A binder for this site had to solve two chemical problems at once: covering greasy side chains, and offering partners to the charged and polar groups among them. The target was a TIGR03618 family F420-dependent PPOX class oxidoreductase from a Chloroflexota bacterium, and the binder was an 88-residue miniprotein. Nothing was tested at the bench; all structures and effects on binding were computed.

Target sequence: MSDMSTDEQRQFLESHRLAVLGVQREGKPPHLSPVYYVVDGNDLLVSVTKTRAKTKLIERAGRLSLCVLDEHFPFRYLRVEGPASLENDGAVELMMRVGDKMQGRPLPDSARPNIEERARNEQRIVLRIKPQSYYP

Starting binder: GESMEELINKLLEALDKGKFKGDPKFEKNLKKLYKKAKKYGDPKIQDLMYIIIFAAFVAQNTDDPMQEQYAVIGIKNKLKEMRKKLNS

Backbone model:
């Protein structure tokens, strides 16, 4: 299948969890890093640390690329590009949602206090990506 | 030699003890499990193994502690799923 329909693109994003986050840098090659994400409506969410250089690059660029990887053979991919923004609220809920996705079932309620502490200590915030372009 | 189930249990224990980042024993046991999963010949087992390898790559190499934790959760989930399937 060389090209995906809009519905197939949405299904791909909903069915996978691992991506390479690409953020442009002025005068340098882009910063690339593996991240786990979740789908929120038409958008993608990633937990990031407010104070990391990557996050400051995102804020400056305002757009980014996310190359979503299929972890199953034959290891297809779908790269999305679009506006990116940072949100100060919702970090704990996002961290819970990614954990649920990675575990394949809801995290126990007892996990929440530790996640709250980590979100605070690591200064976690929400990266929202709005896909506008899809490749291939 | 070691069975797939014995290797799974060793990997789960190593993850519980935090012995997976730059750990030669963890890497060795993961490679052994990969070889045995390939020989086992079940496509579902092979798919689980691929997912485990991708998550292990993230867990061993990321500098983001939340991405590391997510990866560890993912490895453990798929190791347990593989163990369940081997026993069914």
């Amino acid at each position: 299948m060389s090209d995906m329909s809009t519905d197939e693109q949405r299904q791909f994003l909903e069915s996978h969890r691992l991506a390479v986050l690409g953020v442009q840098r002025e005068g340098k090659p882009p910063h690339l890093s593996p991240v786990y994400y979740v789908v929120d409506g038409n958008d993608l969410l990633v937990s990031v640390t407010k104070t990391r250089a990557k996050t400051k690059l995102i804020e400056r660029a305002g757009r980014l690329s996310l190359c979503v990887l299929d972890e199953h053979f034959p290891f297809r991919y779908l790269r999305v590009e679009g506006p990116a923004s940072l949100e100060n609220d919702g970090a704990v809920e996002l961290m819970m949602r990614v954990g649920d996705k990675m575990q394949g079932r809801p995290l126990p309620d007892s996990a929440r206090p530790n996640i709250e502490e980590r979100a605070r200590n690591e200064q976690r915030i929400v990266l929202r990506i709005k896909p506008q372009s899809y490749y291939p | 030699g070691e069975s797939m189930e014995e290797l799974i249990n060793k990997l789960l224990e190593a993850l519980d003890k935090g012995k997976f980042k730059g750990d030669p024993k963890f890497e060795k046991n993961l490679k052994k499990l990969y070889k045995k999963a390939k020989k086992y010949g079940d496509p579902k087992i092979q798919d689980l193994m691929y997912i485990i390898i991708f998550a292990a790559f993230v867990a061993q190499n990321t500098d983001d502690p939340m991405q590391e934790q997510y990866a560890v959760i993912g490895i453990k989930n798929k190791l347990k799923e593989m163990r369940k399937k081997l026993n069914s």

The binder's third helix lay against target L18, Y36 and the loop running from E71 to F75. Its fourth helix reached from target Y36 to a helical region that included M95, M102 and R118. In the connecting loop, binder D63 and D64 formed salt bridges with target R52 and R124, respectively. Each design was built on the best one so far, the current lead, and compared with it.

The first design combined Y50S in the third helix with P65S in the fourth. Under this variant, interaction with the target was predicted to be favoured. Binder Y50 had rested against target F73 and F75, whereas serine lay against H72 and hydrogen-bonded to the backbone of E71. Binder P65 had leaned on target E122, and serine added hydrogen bonds to that residue and to R118. Small hydroxyl side chains plausibly suited both polar spots, though their contributions could not be separated. This became the current lead.

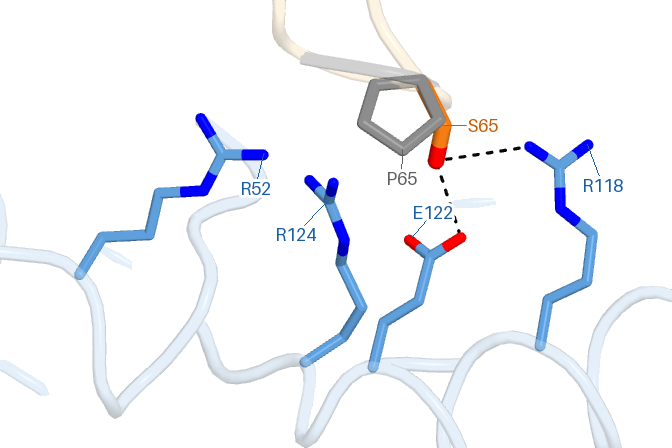
P65S near target R52, R118, E122 and R124, with the old side chain gray, the new one orange and target residues blue. Only one of the repeated predictions is pictured each time, with dashes for its possible hydrogen bonds; the text counts only contacts that most of the models share.

Next came F54A in the third helix and D64S in the loop. I'd call this pair a heavy loser for predicted binding. Binder F54 had covered target L18, E71 and F75, while alanine reached only E71. Serine at 64 gave up the salt bridge to target R124 and merely brushed it. With a ring and a charge removed together, this design alone could not show which mattered.

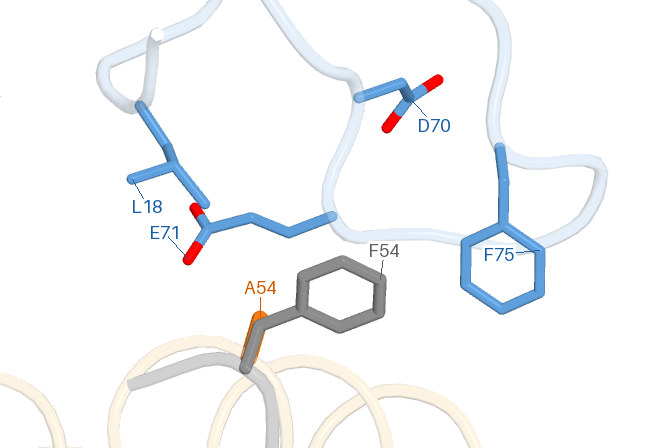
F54A beside target L18, D70, E71 and F75.

The Y70F variant, altered in the fourth helix, was predicted to bind the target better. Tyrosine had lain among target Y36, V98, G99 and M102, hydrogen-bonding to the backbone of M95. Phenylalanine gave up that bond and settled against Y36, M95 and V98, while binder Q67 gained a hydrogen bond to the backbone of target S47. This largely hydrophobic patch probably preferred a plain ring, since burying a hydroxyl costs it its contact with water. Y70F joined the current lead.

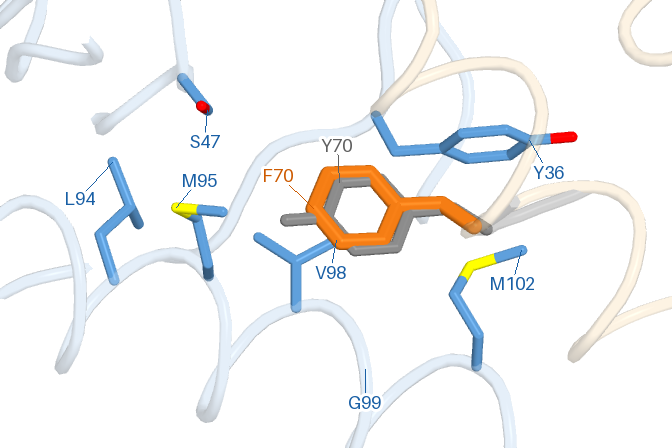
Y70F among target Y36, S47, M95, V98, G99 and M102.

Under N77L, farther along the same helix, modelled interaction with the target was strongly disfavoured. Asparagine and leucine both rested against target Q103, so the contacts did not explain the drop. The replacement was discarded.

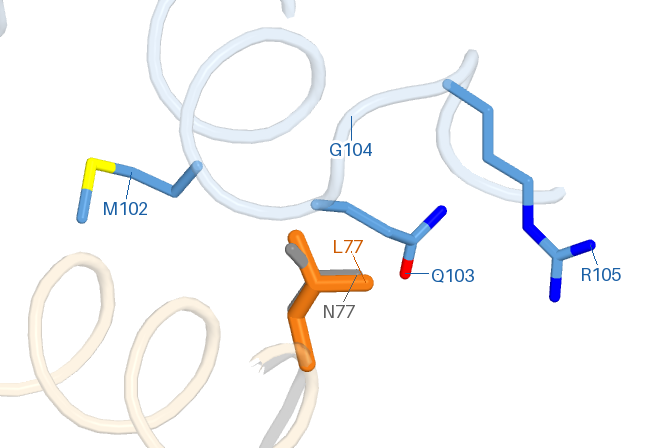
N77L beside target M102, Q103, G104 and R105.

I'd call S65Y with Q67V, both early in the fourth helix, a major loser in the predictions. Tyrosine at 65 kept a hydrogen bond to target R118 but lost the one to E122. Binder Q67 had bonded to the backbone of target Y36 and S47, which valine, having no polar side-chain atoms, could not imitate. Binder D64 also ended up near the like charge of target E122, and binder Q69 lost its bond to R118. A disrupted polar network was the likely cause.

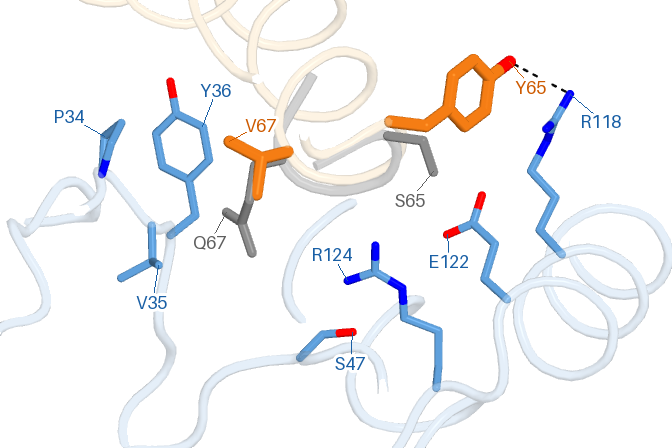
Q67V and S65Y with target V35, Y36, S47, R118, E122 and R124.

The variant carrying A55V, D64E and A71T was expected to bind far worse. In the current lead, binder A55 in the third helix grazed target R17, Y36 and E71, binder A71 in the fourth sat against target Y36, and D64 paired with R124. The variant could not be placed reliably on the target, leaving no new contacts to read. All the replacements added bulk, so crowding was possible but unproven.

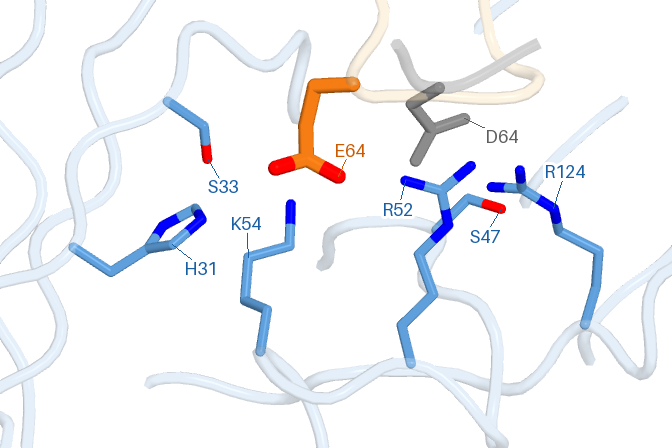
D64E, laid onto the earlier design's pose, near target S47, R52, K54 and R124.

With D47Y and F54Y in the third helix and Q67M in the fourth, computed interaction was sharply disfavoured. Both tyrosines kept their predecessors' partners, target H72 for position 47 and L18, E71 and F75 for position 54, although binder I51 slipped off H72. Methionine lay against target V35 and Y36 but lacked glutamine's backbone hydrogen bonds. That loss made a reasonable suspect, since it had also accompanied Q67V.

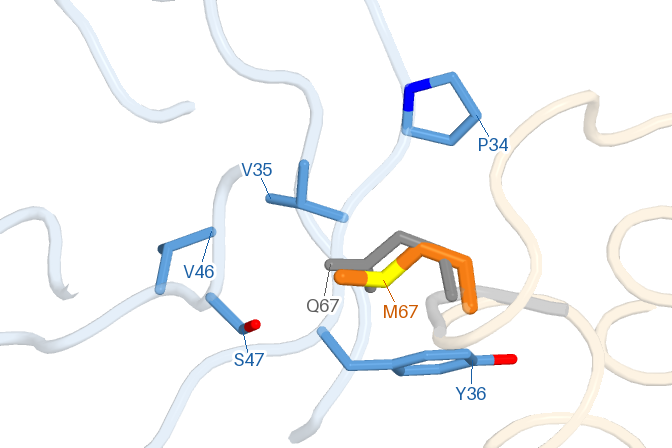
Q67M beside target P34, V35, Y36, V46 and S47.

I'd call F54G with M66W a loser for predicted binding, and by a wide margin. No trustworthy arrangement of the complex emerged. Binder M66, in the fourth helix, had fitted among target M95, R118 and R124, where a rigid tryptophan might have been too large. Glycine at 54 removed the ring and could also have loosened its helix. Neither idea could be checked here.

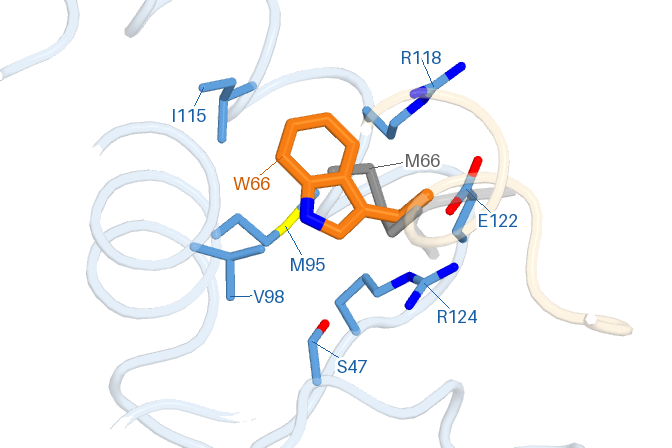
M66W among target M95, V98, I115, R118, E122 and R124.

The S50H, S65N and I73Q variant bound the target much worse in the model. Histidine at 50 touched target F75 in place of bonding to the E71 backbone, and asparagine at 65 held E122 but released R118. Binder I73, in the fourth helix, had lain against target M102 and Q103, whereas the more polar glutamine only skimmed M102 and its neighbours. A new hydrogen bond from binder D47 to target H72 apparently did not compensate.

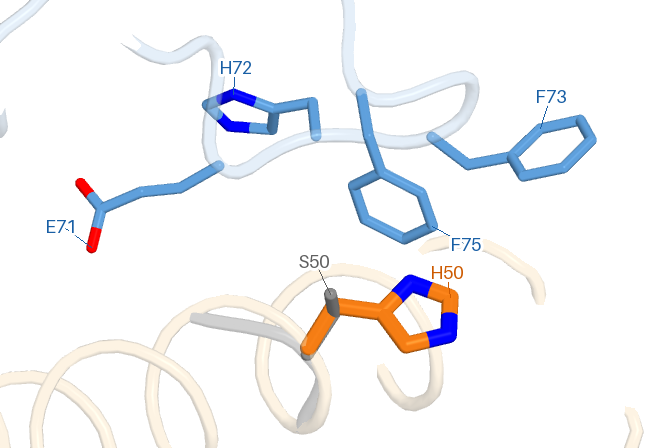
S50H beside target E71, H72, F73 and F75.

Under I51S, Q60E and N77A together, interaction was predicted to be favoured. In the third helix, binder I51 had pressed against target E71 and H72; serine hydrogen-bonded to H72 and made a backbone hydrogen bond with R17. Position 60 had no lasting contact before or after, and alanine at 77 still met target Q103. The new polar bonds offered the likeliest explanation, although no replacement was isolated and binder K78 now sat near the like charge of target R17. All three entered the current lead.

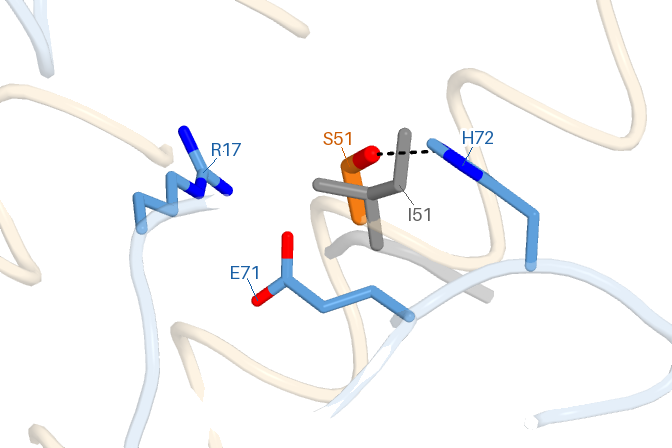
I51S beside target R17, E71 and H72.

I'd call F54V with D64Y a severe loser for modelled binding. Valine at 54 kept target E71 but let go of L18 and F75. Tyrosine at 64 could not replace the salt bridge to target R124 and only grazed R52. Binder M66 lost R124 too, and binder S51 lost its bond to R17, suggesting a disturbance that spread beyond the replaced residues.

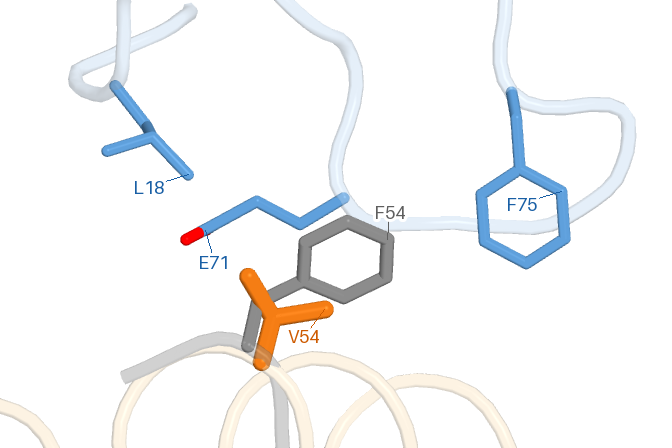
F54V beside target L18, E71 and F75.

The N61V and Q69L variant was computed to bind the target better. Binder N61, in the third helix, had no stable partner, and valine made only glancing contact with target P34. Binder Q69 by then scarcely reached target R118, whereas leucine lay firmly against it, though binder S65 lost its bond to that arginine. Arginine has a hydrocarbon stretch beneath its charged tip, which may explain why a greasy neighbour suited it. The pair was carried forward together.

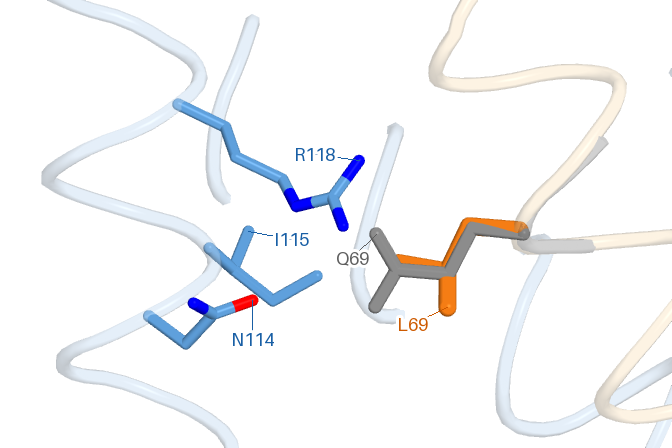
Q69L beside target N114, I115 and R118.

Under F54A with A55G, predicted interaction was essentially unaffected. Alanine at 54 again gave up target L18 and F75, glycine at 55 kept only a faint touch on Y36, and binder S51 gained a hydrogen bond to target E71. The ring seemed less important than its contacts had implied. The current lead stayed as it was.

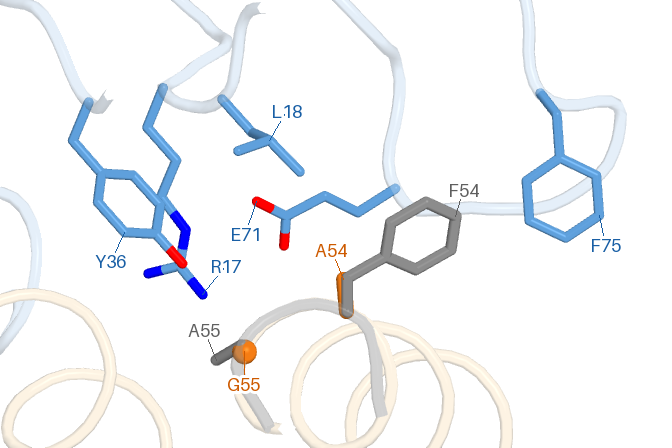
F54A and A55G with target R17, L18, Y36, E71 and F75.

I'd call D64E with Q67F a big loser in the computed comparison. The variant had no dependable placement on the target. Phenylalanine could not supply glutamine's hydrogen bonds to the target backbone, and glutamate, though still negative, might have been too long for the geometry at target R124. Both explanations remained conjecture.

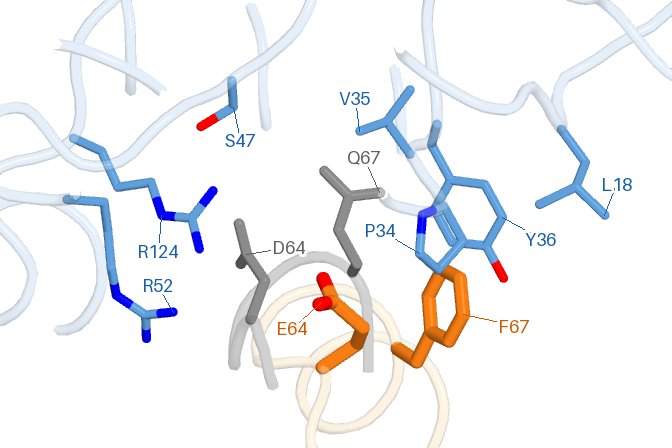
Q67F and D64E with target P34, V35, Y36, S47, R52 and R124.

The D64S and I73R variant was predicted to bind far worse. Serine again forfeited the salt bridge to target R124, and arginine at 73 left M102, only brushing Q103 and L107. Binder D63, M66 and S51 also lost contacts with target R52, R124 and H72, respectively. Binder F57 and V61 closed onto target P34 and binder S65 regained R118, but those gains seemed a poor exchange.

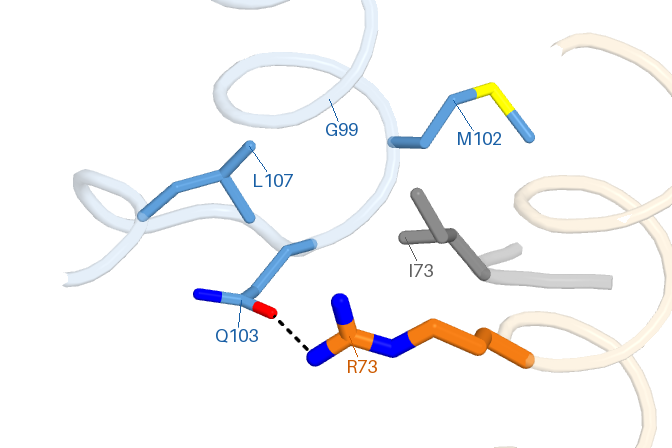
I73R beside target G99, M102, Q103 and L107.

Under S50R and K78L, modelled interaction was disfavoured. Leucine at 78, in the fourth helix, removed the positive charge near target R17, which in principle should have helped. However, arginine at 50 traded the bond to the target E71 backbone for contact with F75, and binder Q67 lost its bond to target S47. Tyrosine, histidine and arginine at 50 had all reached F75 without making serine's bond, suggesting that a short side chain fitted better.

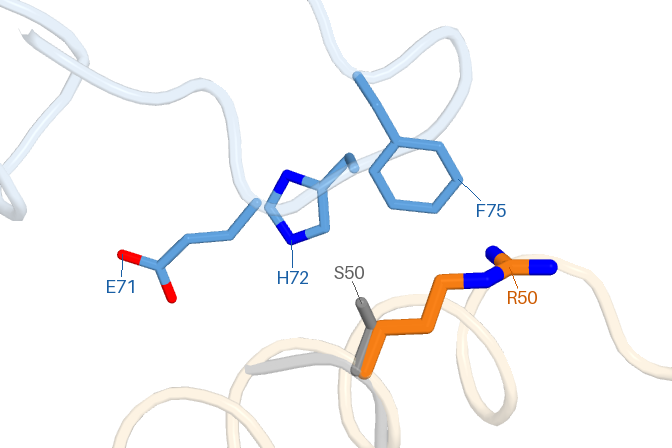
S50R beside target E71, H72 and F75.

I'd call F54A, made on its own, neutral for predicted binding. Alanine kept target E71 and lost L18 and F75, with no other contact changes. The ring was therefore dispensable in the current lead, which was retained. This pointed to D64S as the likelier culprit in the earlier F54A and D64S pair, although that pair had been built on a different background.

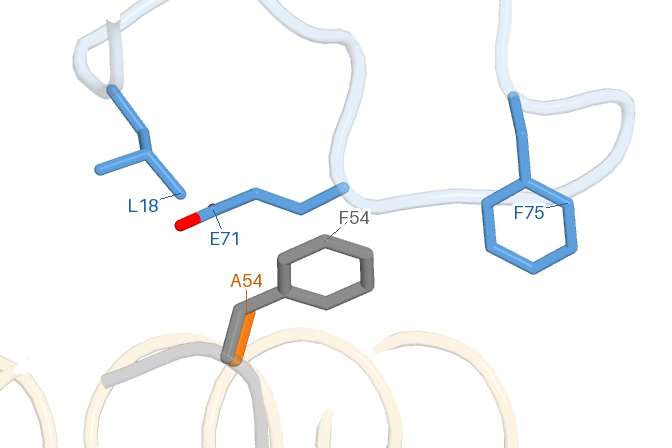
F54A beside target L18, E71 and F75.

The M66S and L69F variant was expected to bind about as well as the current lead. Serine at 66 gave up target M95 and R118 but stayed against R124, hydrogen-bonding to it and to E122. Phenylalanine at 69 covered target I115 as well as R118, and binder F70 gained contact with target S47. Gains and losses may have cancelled, and neither replacement was kept.

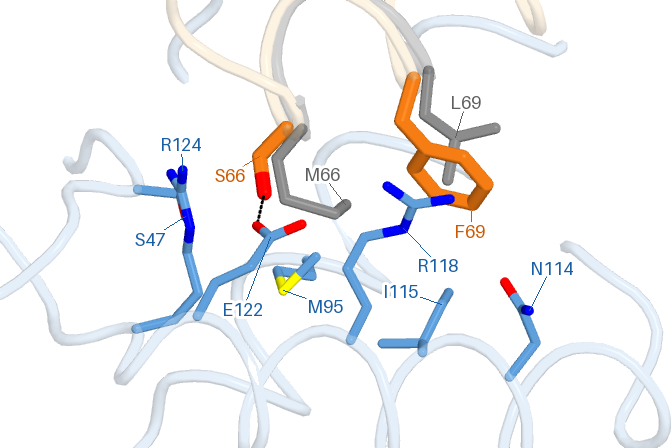
M66S and L69F with target M95, I115, R118, E122 and R124.

The best design overall was thus the one that introduced N61V and Q69L, and it also carried Y50S, I51S, Q60E, P65S, Y70F and N77A. It was predicted to bind far better than the start, with a confidently modelled interface.

Final binder: GESMEELINKLLEALDKGKFKGDPKFEKNLKKLYKKAKKYGDPKIQDLMSSIIFAAFVAEVTDDSMQELFAVIGIKAKLKEMRKKLNS

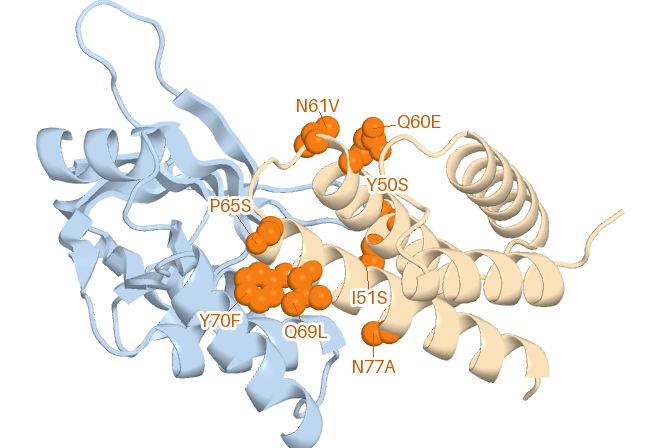
The final complex, with the target pale blue, the binder pale orange and side chains that differ from the start as orange spheres.

The predictions favoured a binder that matched this target patch by patch. In and near the loop, they favoured aspartate at binder position 64, paired with target R124, and glutamine at 67, bonded to the backbone of target Y36 and S47. Every design that changed either fared far worse, though always with other replacements present. Binder D63 paired with target R52 but was never varied. Serines at binder 50, 51 and 65 suited the polar groups of target E71, H72 and E122.

Hydrophobic side chains were favoured along the fourth helix: phenylalanine at 70 against target Y36, M95 and V98, leucine at 69 against R118, and isoleucine at 73 against M102. Only the gain at 70 was shown in isolation. Position 54 tolerated alanine, and 66 tolerated serine when 69 was phenylalanine. The predictions argued against leucine at 77 and, less directly, against bulk at 50, 65 or 66, polar side chains at 73, and any exchange of the aspartate at 64 or the glutamine at 67.